# Substitutions in a minibinder against Protein required for attachment to host cells

The target is Protein required for attachment to host cells, from Gammaproteobacteria.

Target sequence: MTQYSVLVAEMARARIFTLESSETPEIENSPFLVERKTLTNSQHKASDSQLWTDTRRGANREHQGGQVAGQTTGIPHHNYDEHRENNERKANREFASEVVSDLKRVIDRHNVDRVVLCAEKQMLGFLRPELSGLPEGKVQLTEVPKDLTGLKTHELHKRLASDDLLPPSRKPRTLV

Starting binder sequence: MSFLYPGGYEIDLDLYEKDGDLYADVTVRRGDQSIPLWRMLPEFTPEIIKKLVERAIRLHEEN

The two are predicted to dock like this:
């Protein structure tokens, strides 16, 4: 009995689903996706506002800029760009970590054994290091290098079923 | 339409037909959690709608 989860993610939002079977297939389509968790990066905007205040005014020698060795470089006009890029990468890793943490909770709670992961290449790059903690022999991971976060749930299901990544949803068996 | 359900649940229910098939968009909200469901149904009888809502609430409870 295969238990699926689907993760669709981009840099500022993610949606996590499970594929469920109906106990009453005569009165509803089955199987179907259930959206278990939606993550939005409102913390990223709050963090940017905080970083804007601190970074712009005098945080050049903060821990982010290699502060132990910073006096030996002698390229001070590049520090703003490097600090900003490092903060963005850190924020992206933190979001990816949060997404994968929630995915792991869904996997455990619903006994998931297959995950379909949909994200573009950049987002996959942040997710993969976080996914190394999944048990390889228990959870099969399939990657789809596309941002599907904008699809409605049934459109997502149909798209993945057409690629043989999920079983298709079937109409209610009770026909009138 | 929107209504309250015992246990503090708010239910949004939108029933519609498209291309000869019948559908329901159901959203169950309680506290900060909202679970949207899309379902295809064979008909819009009170019995089927009741079962749809009860299933949606169970899925919210299991989240």
């Amino acid at each position: 009995m295969t238990q699926y989860s689907v993760l669709v993610a981009e840099m500022a939002r993610a949606r996590i689903f499970t594929l469920e079977s109906s106990e009453t297939p005569e009165i509803e389509n089955s199987p179907f996706l259930v959206e278990r968790k939606t993550l939005t990066n409102s913390q990223h905007k709050a963090s940017d506002s905080q970083l804007w205040t601190d970074t712009r005014r005098g945080a050049n020698r903060e821990h982010q800029g290699g502060q132990v060795a910073g006096q030996t470089t002698g390229i001070p006009h590049h520090n703003y760009d490097e600090h900003r890029e490092n903060n963005e990468r850190k924020a992206n890793r933190e979001f990816a970590s949060e997404v994968v943490s929630d995915l792991k909770r869904v996997i455990d709670r619903h006994n998931v054994d297959r995950v379909v992961l949909c994200a573009e290449k950049q987002m996959l790059g942040f997710l993969r290091p976080e996914l190394s903690g999944l048990p390889e022999g228990k959870v099969q991971l399939t990657e789809v290098p596309k941002d599907l976060t904008g699809l409605k749930t049934h459109e997502l299901h149909k798209r993945l079923a057409s690629d043989d990544l999920l079983p298709p949803s079937r109409k209610p068996r009770t026909l009138v | 339409m929107s209504f309250l359900y015992p246990g503090g649940y708010e239910i949004d229910l939108d029933l519609y037909e498209k291309d000869g098939d019948l559908y329901a968009d159901v959203t169950v909200r309680r506290g900060d959690q909202s679970i949207p469901l899309w379902r295809m149904l064979p008909e819009f009888t009170p019995e089927i709608i009741k079962k749809l809502v009860e299933r949606a609430i169970r899925l919210h409870e299991e989240n």

The structures and changes in binding described here all come from computation, and none is an experimental observation.

Round 1. The first substitution is tyrosine 23 to methionine, on the binder's third strand, where the tyrosine makes no lasting contact with the target. The variant is predicted to bind far more tightly, and Met23 is carried forward. The methionine does not engage the target either, and a salt bridge between binder Arg58 and target Glu23 disappears, so the contacts do not explain the gain. A flexible side chain may simply sit better within the binder's own fold.

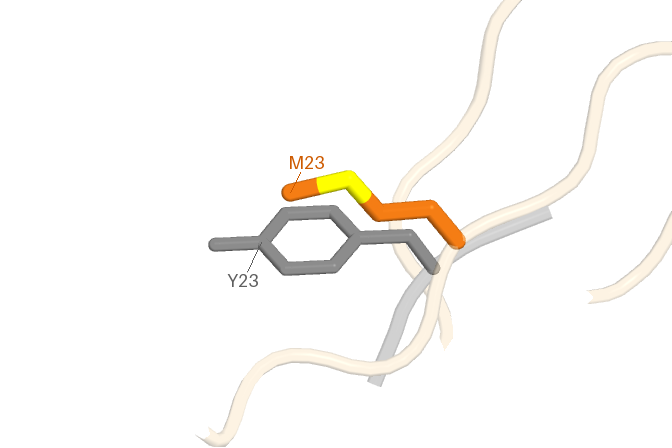
Tyrosine 23 to methionine, with the old side chain in gray and the new in orange; target residues, blue in the close-ups, are too distant to appear here. Here and below, any dashes link polar atoms that lie close in one sampled model; a bond that most other predictions lack is treated as absent in the text.

Round 2. Threonine 45, a binder loop residue with no regular partner on the target, changes to glutamate. Predicted binding is much weaker, and the threonine stays. Glu45 finds no partner either, but packing is lost between binder Pro36 and target Glu35, binder Leu41 and target Glu28, and binder Leu59 and target Phe32. The effect looks indirect: threonine often caps the start of a helix, and here it may help position the one that follows.

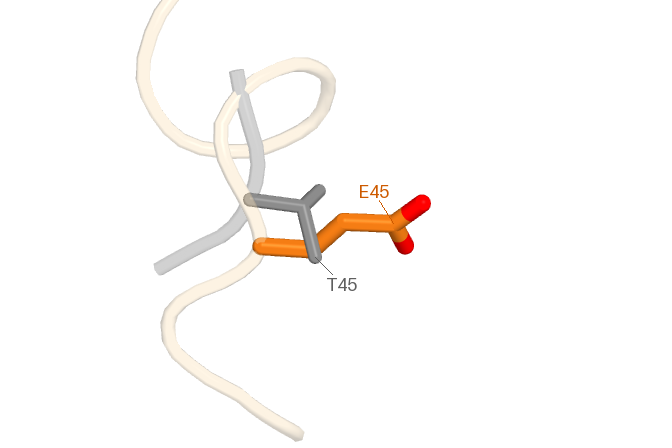
Threonine 45 to glutamate, with no target residue near enough to be drawn.

Round 3. Two substitutions come together, arginine 39 to valine on the binder's fourth strand and isoleucine 48 to valine on its helix. The arginine lies against target Glu28 and Phe32, forms a salt bridge with that glutamate, and hydrogen-bonds to the side chain and backbone of target Asn29. The isoleucine rests on target Ile27. The pair is predicted to bind far more weakly than the best design so far and is dropped. Val39 keeps only the contact with target Phe32, while Val48 just grazes target Ile27. Losing the arginine's polar network is a plausible cause, though this round cannot separate the two changes.

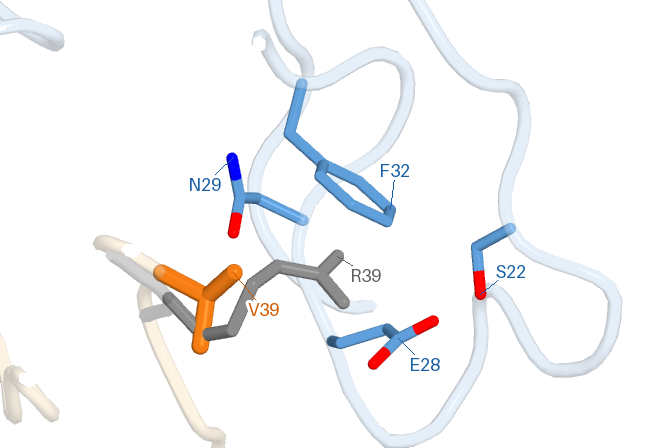
Arginine 39 to valine, with target Ser22, Glu28, Asn29 and Phe32.

Round 4. On the binder's fourth strand, methionine 40 changes to glutamate. The methionine hydrogen-bonds through its backbone to target Asn29 and nestles among target Asn29, Lys171 and Pro172. This design is predicted to bind much more weakly, so Met40 remains. Glu40 keeps the same contacts, although binder Pro36 and Leu41 come away from target Glu35 and Glu28, respectively. Despite the nearby lysine, the site probably prefers a nonpolar group, since a carboxylate would shed water there without gaining a salt bridge.

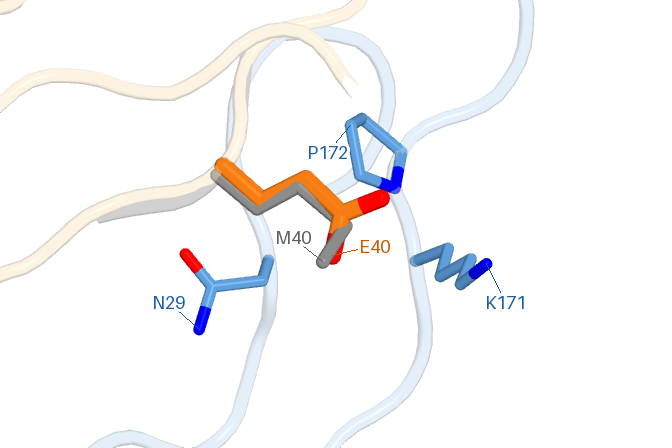
Methionine 40 to glutamate, beside target Asn29, Lys171 and Pro172.

Round 5. Proline 42 to alanine alters a binder loop residue that leans on target Ile27, Pro172 and Leu175. The result is predicted to bind more tightly and becomes the best design so far. Ala42 still touches target Ile27 and Pro172, and it adds a main-chain hydrogen bond to the backbone of that isoleucine. Proline has no amide hydrogen and restricts the chain, so replacing it likely allows this pairing. The bond appears to outweigh the packing lost with target Leu175, between binder Leu41 and target Glu28, and between binder Lys51 and target Ile27.

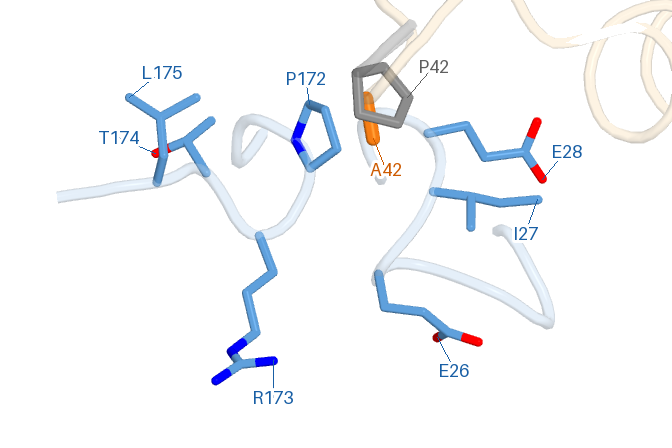
Proline 42 to alanine, with target Glu26 to Glu28 and Pro172 to Leu175.

Round 6. Leucine 37, which touches target Phe32 from the binder's fourth strand, changes to methionine. Predicted binding is about the same, and the leucine is kept. Met37 leaves the phenylalanine and only brushes target Leu33, while a backbone hydrogen bond appears between binder Pro36 and target Glu35. The loss and the gain may roughly cancel.

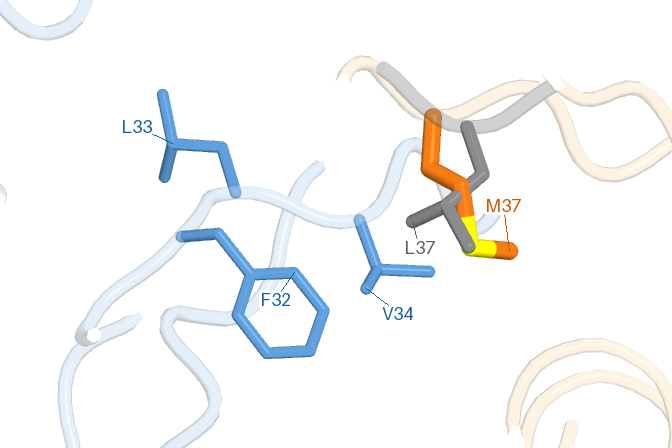
Leucine 37 to methionine, alongside target Phe32, Leu33 and Val34.

Round 7. Serine 34 to glutamate is combined with leucine 37 to methionine, both on the binder's fourth strand. The serine has no consistent target contact, and the leucine sits against target Phe32. The variant is predicted to bind about as tightly as the best design so far, and neither change is adopted. Binder Glu34 skims target Glu35, binder Met37 lightly touches target Leu33 and Val34, and the backbone bond from binder Pro36 to target Glu35 shows up again. The new glutamate is probably too peripheral to matter much.

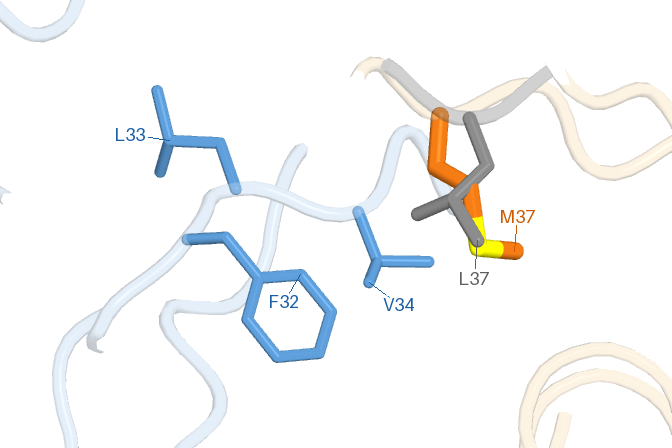
The leucine 37 to methionine substitution of this pair, with target Phe32, Leu33 and Val34.

Round 8. In the binder's helix, lysine 50, which does not engage the target, changes to arginine. Modelled binding is essentially unchanged, so Lys50 stays. The arginine also forms no lasting contact, and exchanging one positive side chain for another outside the interface presumably makes little difference.

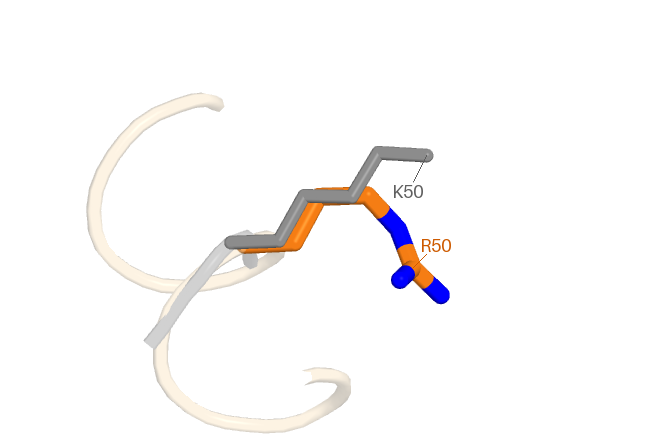
Lysine 50 to arginine, with no target residue close enough to show.

Round 9. Glutamate 62 to glutamine removes a charge at the end of the binder's helix, where the glutamate's backbone hydrogen-bonds to target Arg109. The design is predicted to bind about equally well and is not taken forward. Gln62 keeps that bond, the backbone of binder Glu61 now reaches the same arginine, and binder Arg55 settles against target Thr24. An interaction made through the main chain probably has little need of the side chain's charge.

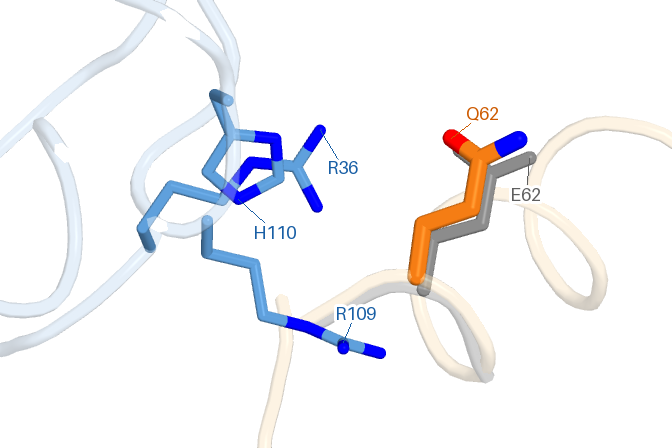
Glutamate 62 to glutamine, near target Arg36, Arg109 and His110.

Round 10. This round pairs lysine 18 to glutamate, on the binder's second strand, with arginine 55 to histidine, on its helix. The lysine has no stable target contact, whereas the arginine forms a salt bridge with target Glu28. Together they are predicted to bind more weakly, and both are discarded. Glu18 stays out of contact, and His55 lies against target Phe32 with no salt bridge. Binder Asp21 gains packing with target Lys171 and binder Lys51 a hydrogen bond to target Thr24, but the backbones of binder Leu59 and Glu62 release target Arg36 and Arg109, respectively. The shorter, mostly neutral histidine may anchor the helix less well, although the charge reversal at binder position 18 could contribute.

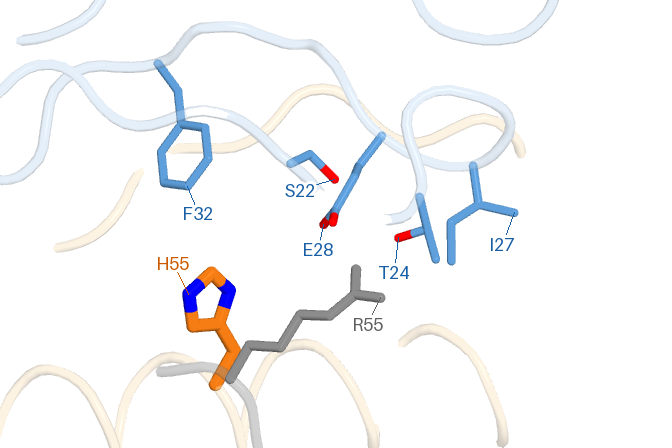
Arginine 55 to histidine, with target Ser22, Thr24, Ile27, Glu28 and Phe32.

Round 11. Arginine 39 to valine is now made alone, replacing the binder side chain that engages target Glu28, Asn29 and Phe32. The prediction is for far weaker binding, and Arg39 is retained. Valine again touches only target Phe32, and new packing of binder Arg55 on that ring does not compensate. This substitution is therefore damaging by itself, most likely because a short nonpolar group cannot supply the salt bridge and hydrogen bonds to the target loop.

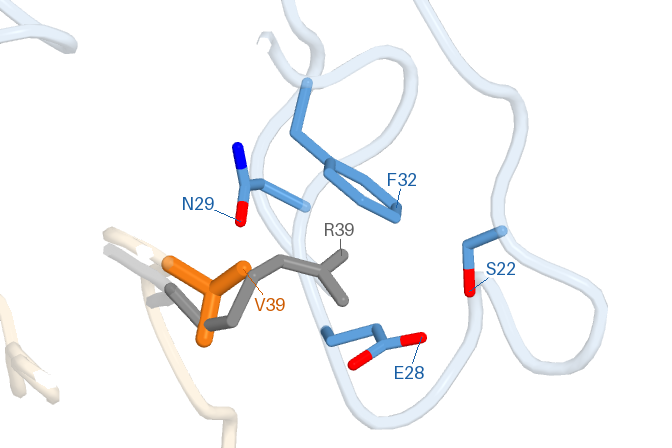
Arginine 39 to valine, shown among target Ser22, Glu28, Asn29 and Phe32.

Round 12. Two neighbors on the binder's fourth strand change, leucine 37 to methionine and tryptophan 38 to glutamine. The leucine contacts target Phe32, and the tryptophan lies against target His154. The variant is predicted to bind more weakly and is set aside. Met37 holds no contact, while Gln38 touches target Lys152 and His154 and hydrogen-bonds to the histidine's backbone. Binder Met23 also meets that histidine, and salt bridges join binder Lys18 to target Glu155 and binder Asp25 to target Lys152. However, binder Arg39 loses its packing with target Glu28 and its hydrogen bonds to target Asn29. Since Met37 alone was neutral, suspicion falls on the glutamine, which may draw the binder toward the new contacts at the expense of more valuable ones.

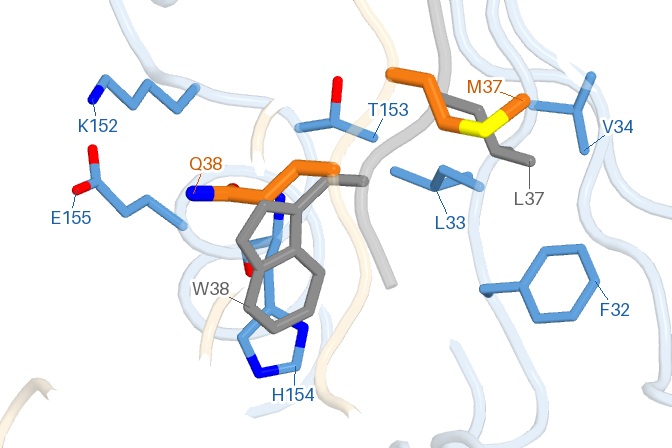
Tryptophan 38 to glutamine and leucine 37 to methionine, with target Phe32 to Val34 and Lys152 to Glu155.

Round 13. At the end of the binder's helix, glutamate 61 changes to tryptophan and glutamate 62 to tyrosine. The first only grazes target Arg109, and the second bonds to it through the backbone. Predicted binding falls sharply, so both glutamates stay. Neither ring finds a place on the target, and binder Pro36, Leu37 and Arg39 lose packing with target Glu35, Phe32 and Glu28, respectively. New contacts from binder Leu41, Arg58 and His60 do not make up for this. Two bulky rings in place of two acids may suit this basic patch poorly, but their separate effects are unknown.

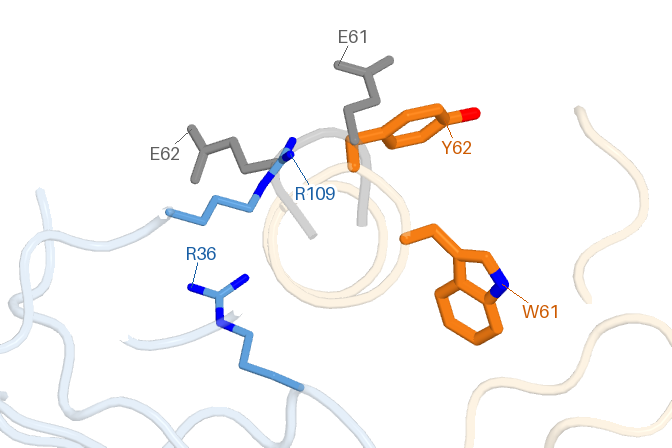
Glutamate 61 to tryptophan and glutamate 62 to tyrosine, with target Arg36 and Arg109.

Round 14. Arginine 55 to leucine replaces the binder helix residue that is salt-bridged to target Glu28. This design is predicted to bind far more weakly and is rejected. Leu55 has no lasting contact, and the binder shifts on the target. Hydrogen bonds are lost from binder Leu59 and Asn63 to target Arg36, and from binder Glu62 to target Arg109. Taken with the histidine variant, this suggests that the arginine's reach and polar tip hold the whole helix in position.

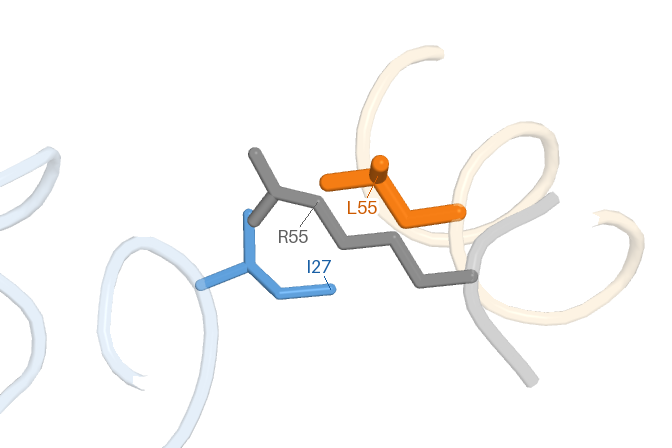
Arginine 55 to leucine, with the old binder laid onto the new pose and target Ile27 drawn.

Round 15. In the binder loop, alanine 42 changes to lysine. The alanine pairs with the backbone of target Ile27 and touches both that residue and target Pro172. There is no appreciable change in predicted binding, and Ala42 is kept. Lys42 reproduces all these contacts, which supports the idea that an available backbone amide matters more here than side-chain size.

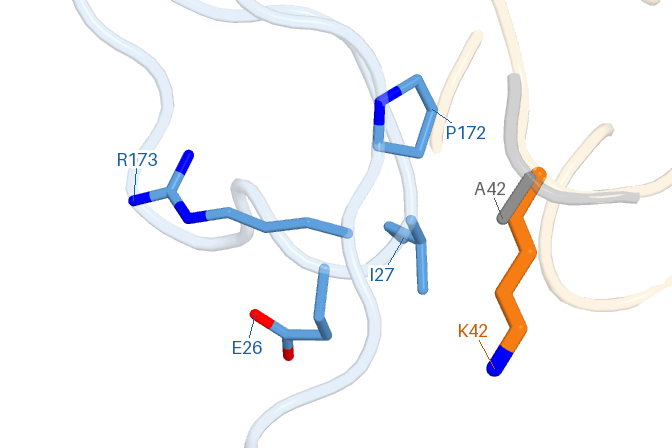
Alanine 42 to lysine, beside target Glu26, Ile27, Pro172 and Arg173.

Round 16. Aspartate 21, on the binder's third strand and salt-bridged to target Lys171, changes to alanine. The variant is predicted to bind about as tightly as before, leaving the best design so far in place. Ala21 has no target partner, and binder Arg55 picks up a contact with target Thr24. The salt bridge seems to be worth little, as is common for ion pairs exposed to water.

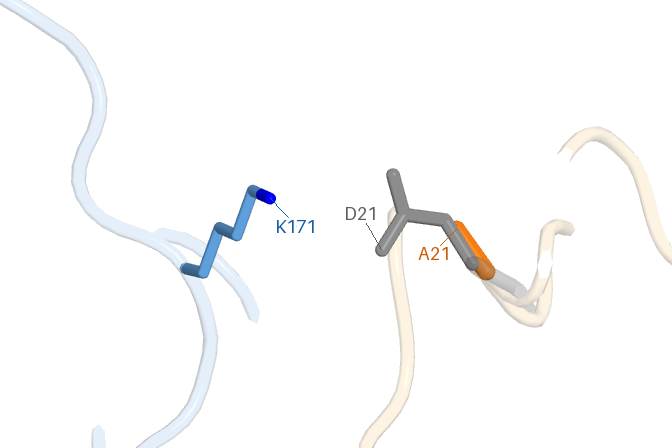
Aspartate 21 to alanine, with target Lys171.

Round 17. Proline 36 to serine, on the binder's fourth strand, is combined with glutamate 62 to glutamine on its helix. The proline rests against target Glu35, and the glutamate's backbone bonds to target Arg109. The pair is predicted to bind more tightly, and both substitutions are kept. Ser36 forms a backbone-to-backbone hydrogen bond with target Glu35, and binder Ile35 and Leu37 close onto target Val34. The Gln62 backbone bonds to target Arg109 and His110, and that of binder Glu61 also reaches the arginine. Because Gln62 alone was neutral, the serine is the likelier source of the gain, perhaps by letting the strands pair more regularly, although the two changes could cooperate.

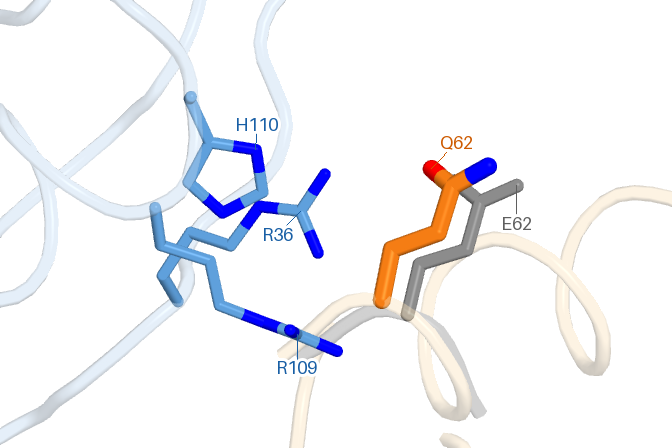
The glutamate 62 to glutamine substitution of this pair, with target Arg36, Arg109 and His110.

The best design overall comes from round 17 and carries tyrosine 23 to methionine, proline 36 to serine, proline 42 to alanine and glutamate 62 to glutamine. It is predicted to bind far more tightly than the starting design, and its interface is modelled with confidence.

Final binder sequence: MSFLYPGGYEIDLDLYEKDGDLMADVTVRRGDQSISLWRMLAEFTPEIIKKLVERAIRLHEQN

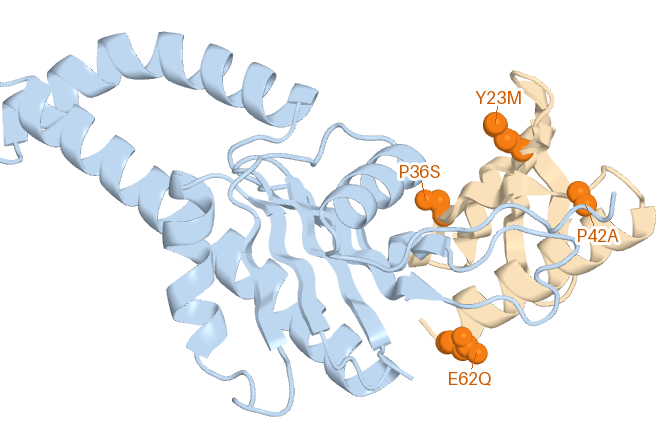
The whole final complex, with the target in pale blue, the binder in pale orange and the side chains that differ from the start as orange spheres.

For this target, the predictions favor a binder whose fourth strand and following loop offer their backbone for hydrogen bonding, with positions 36, 40 and 42 pairing with target Glu35, Asn29 and Ile27. Alanine or lysine serves at binder position 42, and serine appears preferable to proline at 36. They also favor two binder arginines: Arg39 to grip target Glu28 and Asn29, and Arg55 to tie the helix to the same target loop, through Glu28 or, in the final model, the backbone of Ser21.

Around these polar anchors, the favored binder has nonpolar side chains: Met40 by target Lys171 and Pro172, Trp38 on target His154, Ile48 on target Ile27, and Ile35, Leu37 and Leu59 over the patch formed by target Phe32 and Val34. Binder Met23 and Thr45 are strongly preferred to the alternatives tried, even without direct contacts, whereas the charges at binder positions 21 and 62 seem dispensable. The predictions argue against shortening either anchoring arginine, placing glutamate at binder position 40 or 45, putting large aromatics at both 61 and 62, and probably exchanging Trp38 for a smaller polar residue.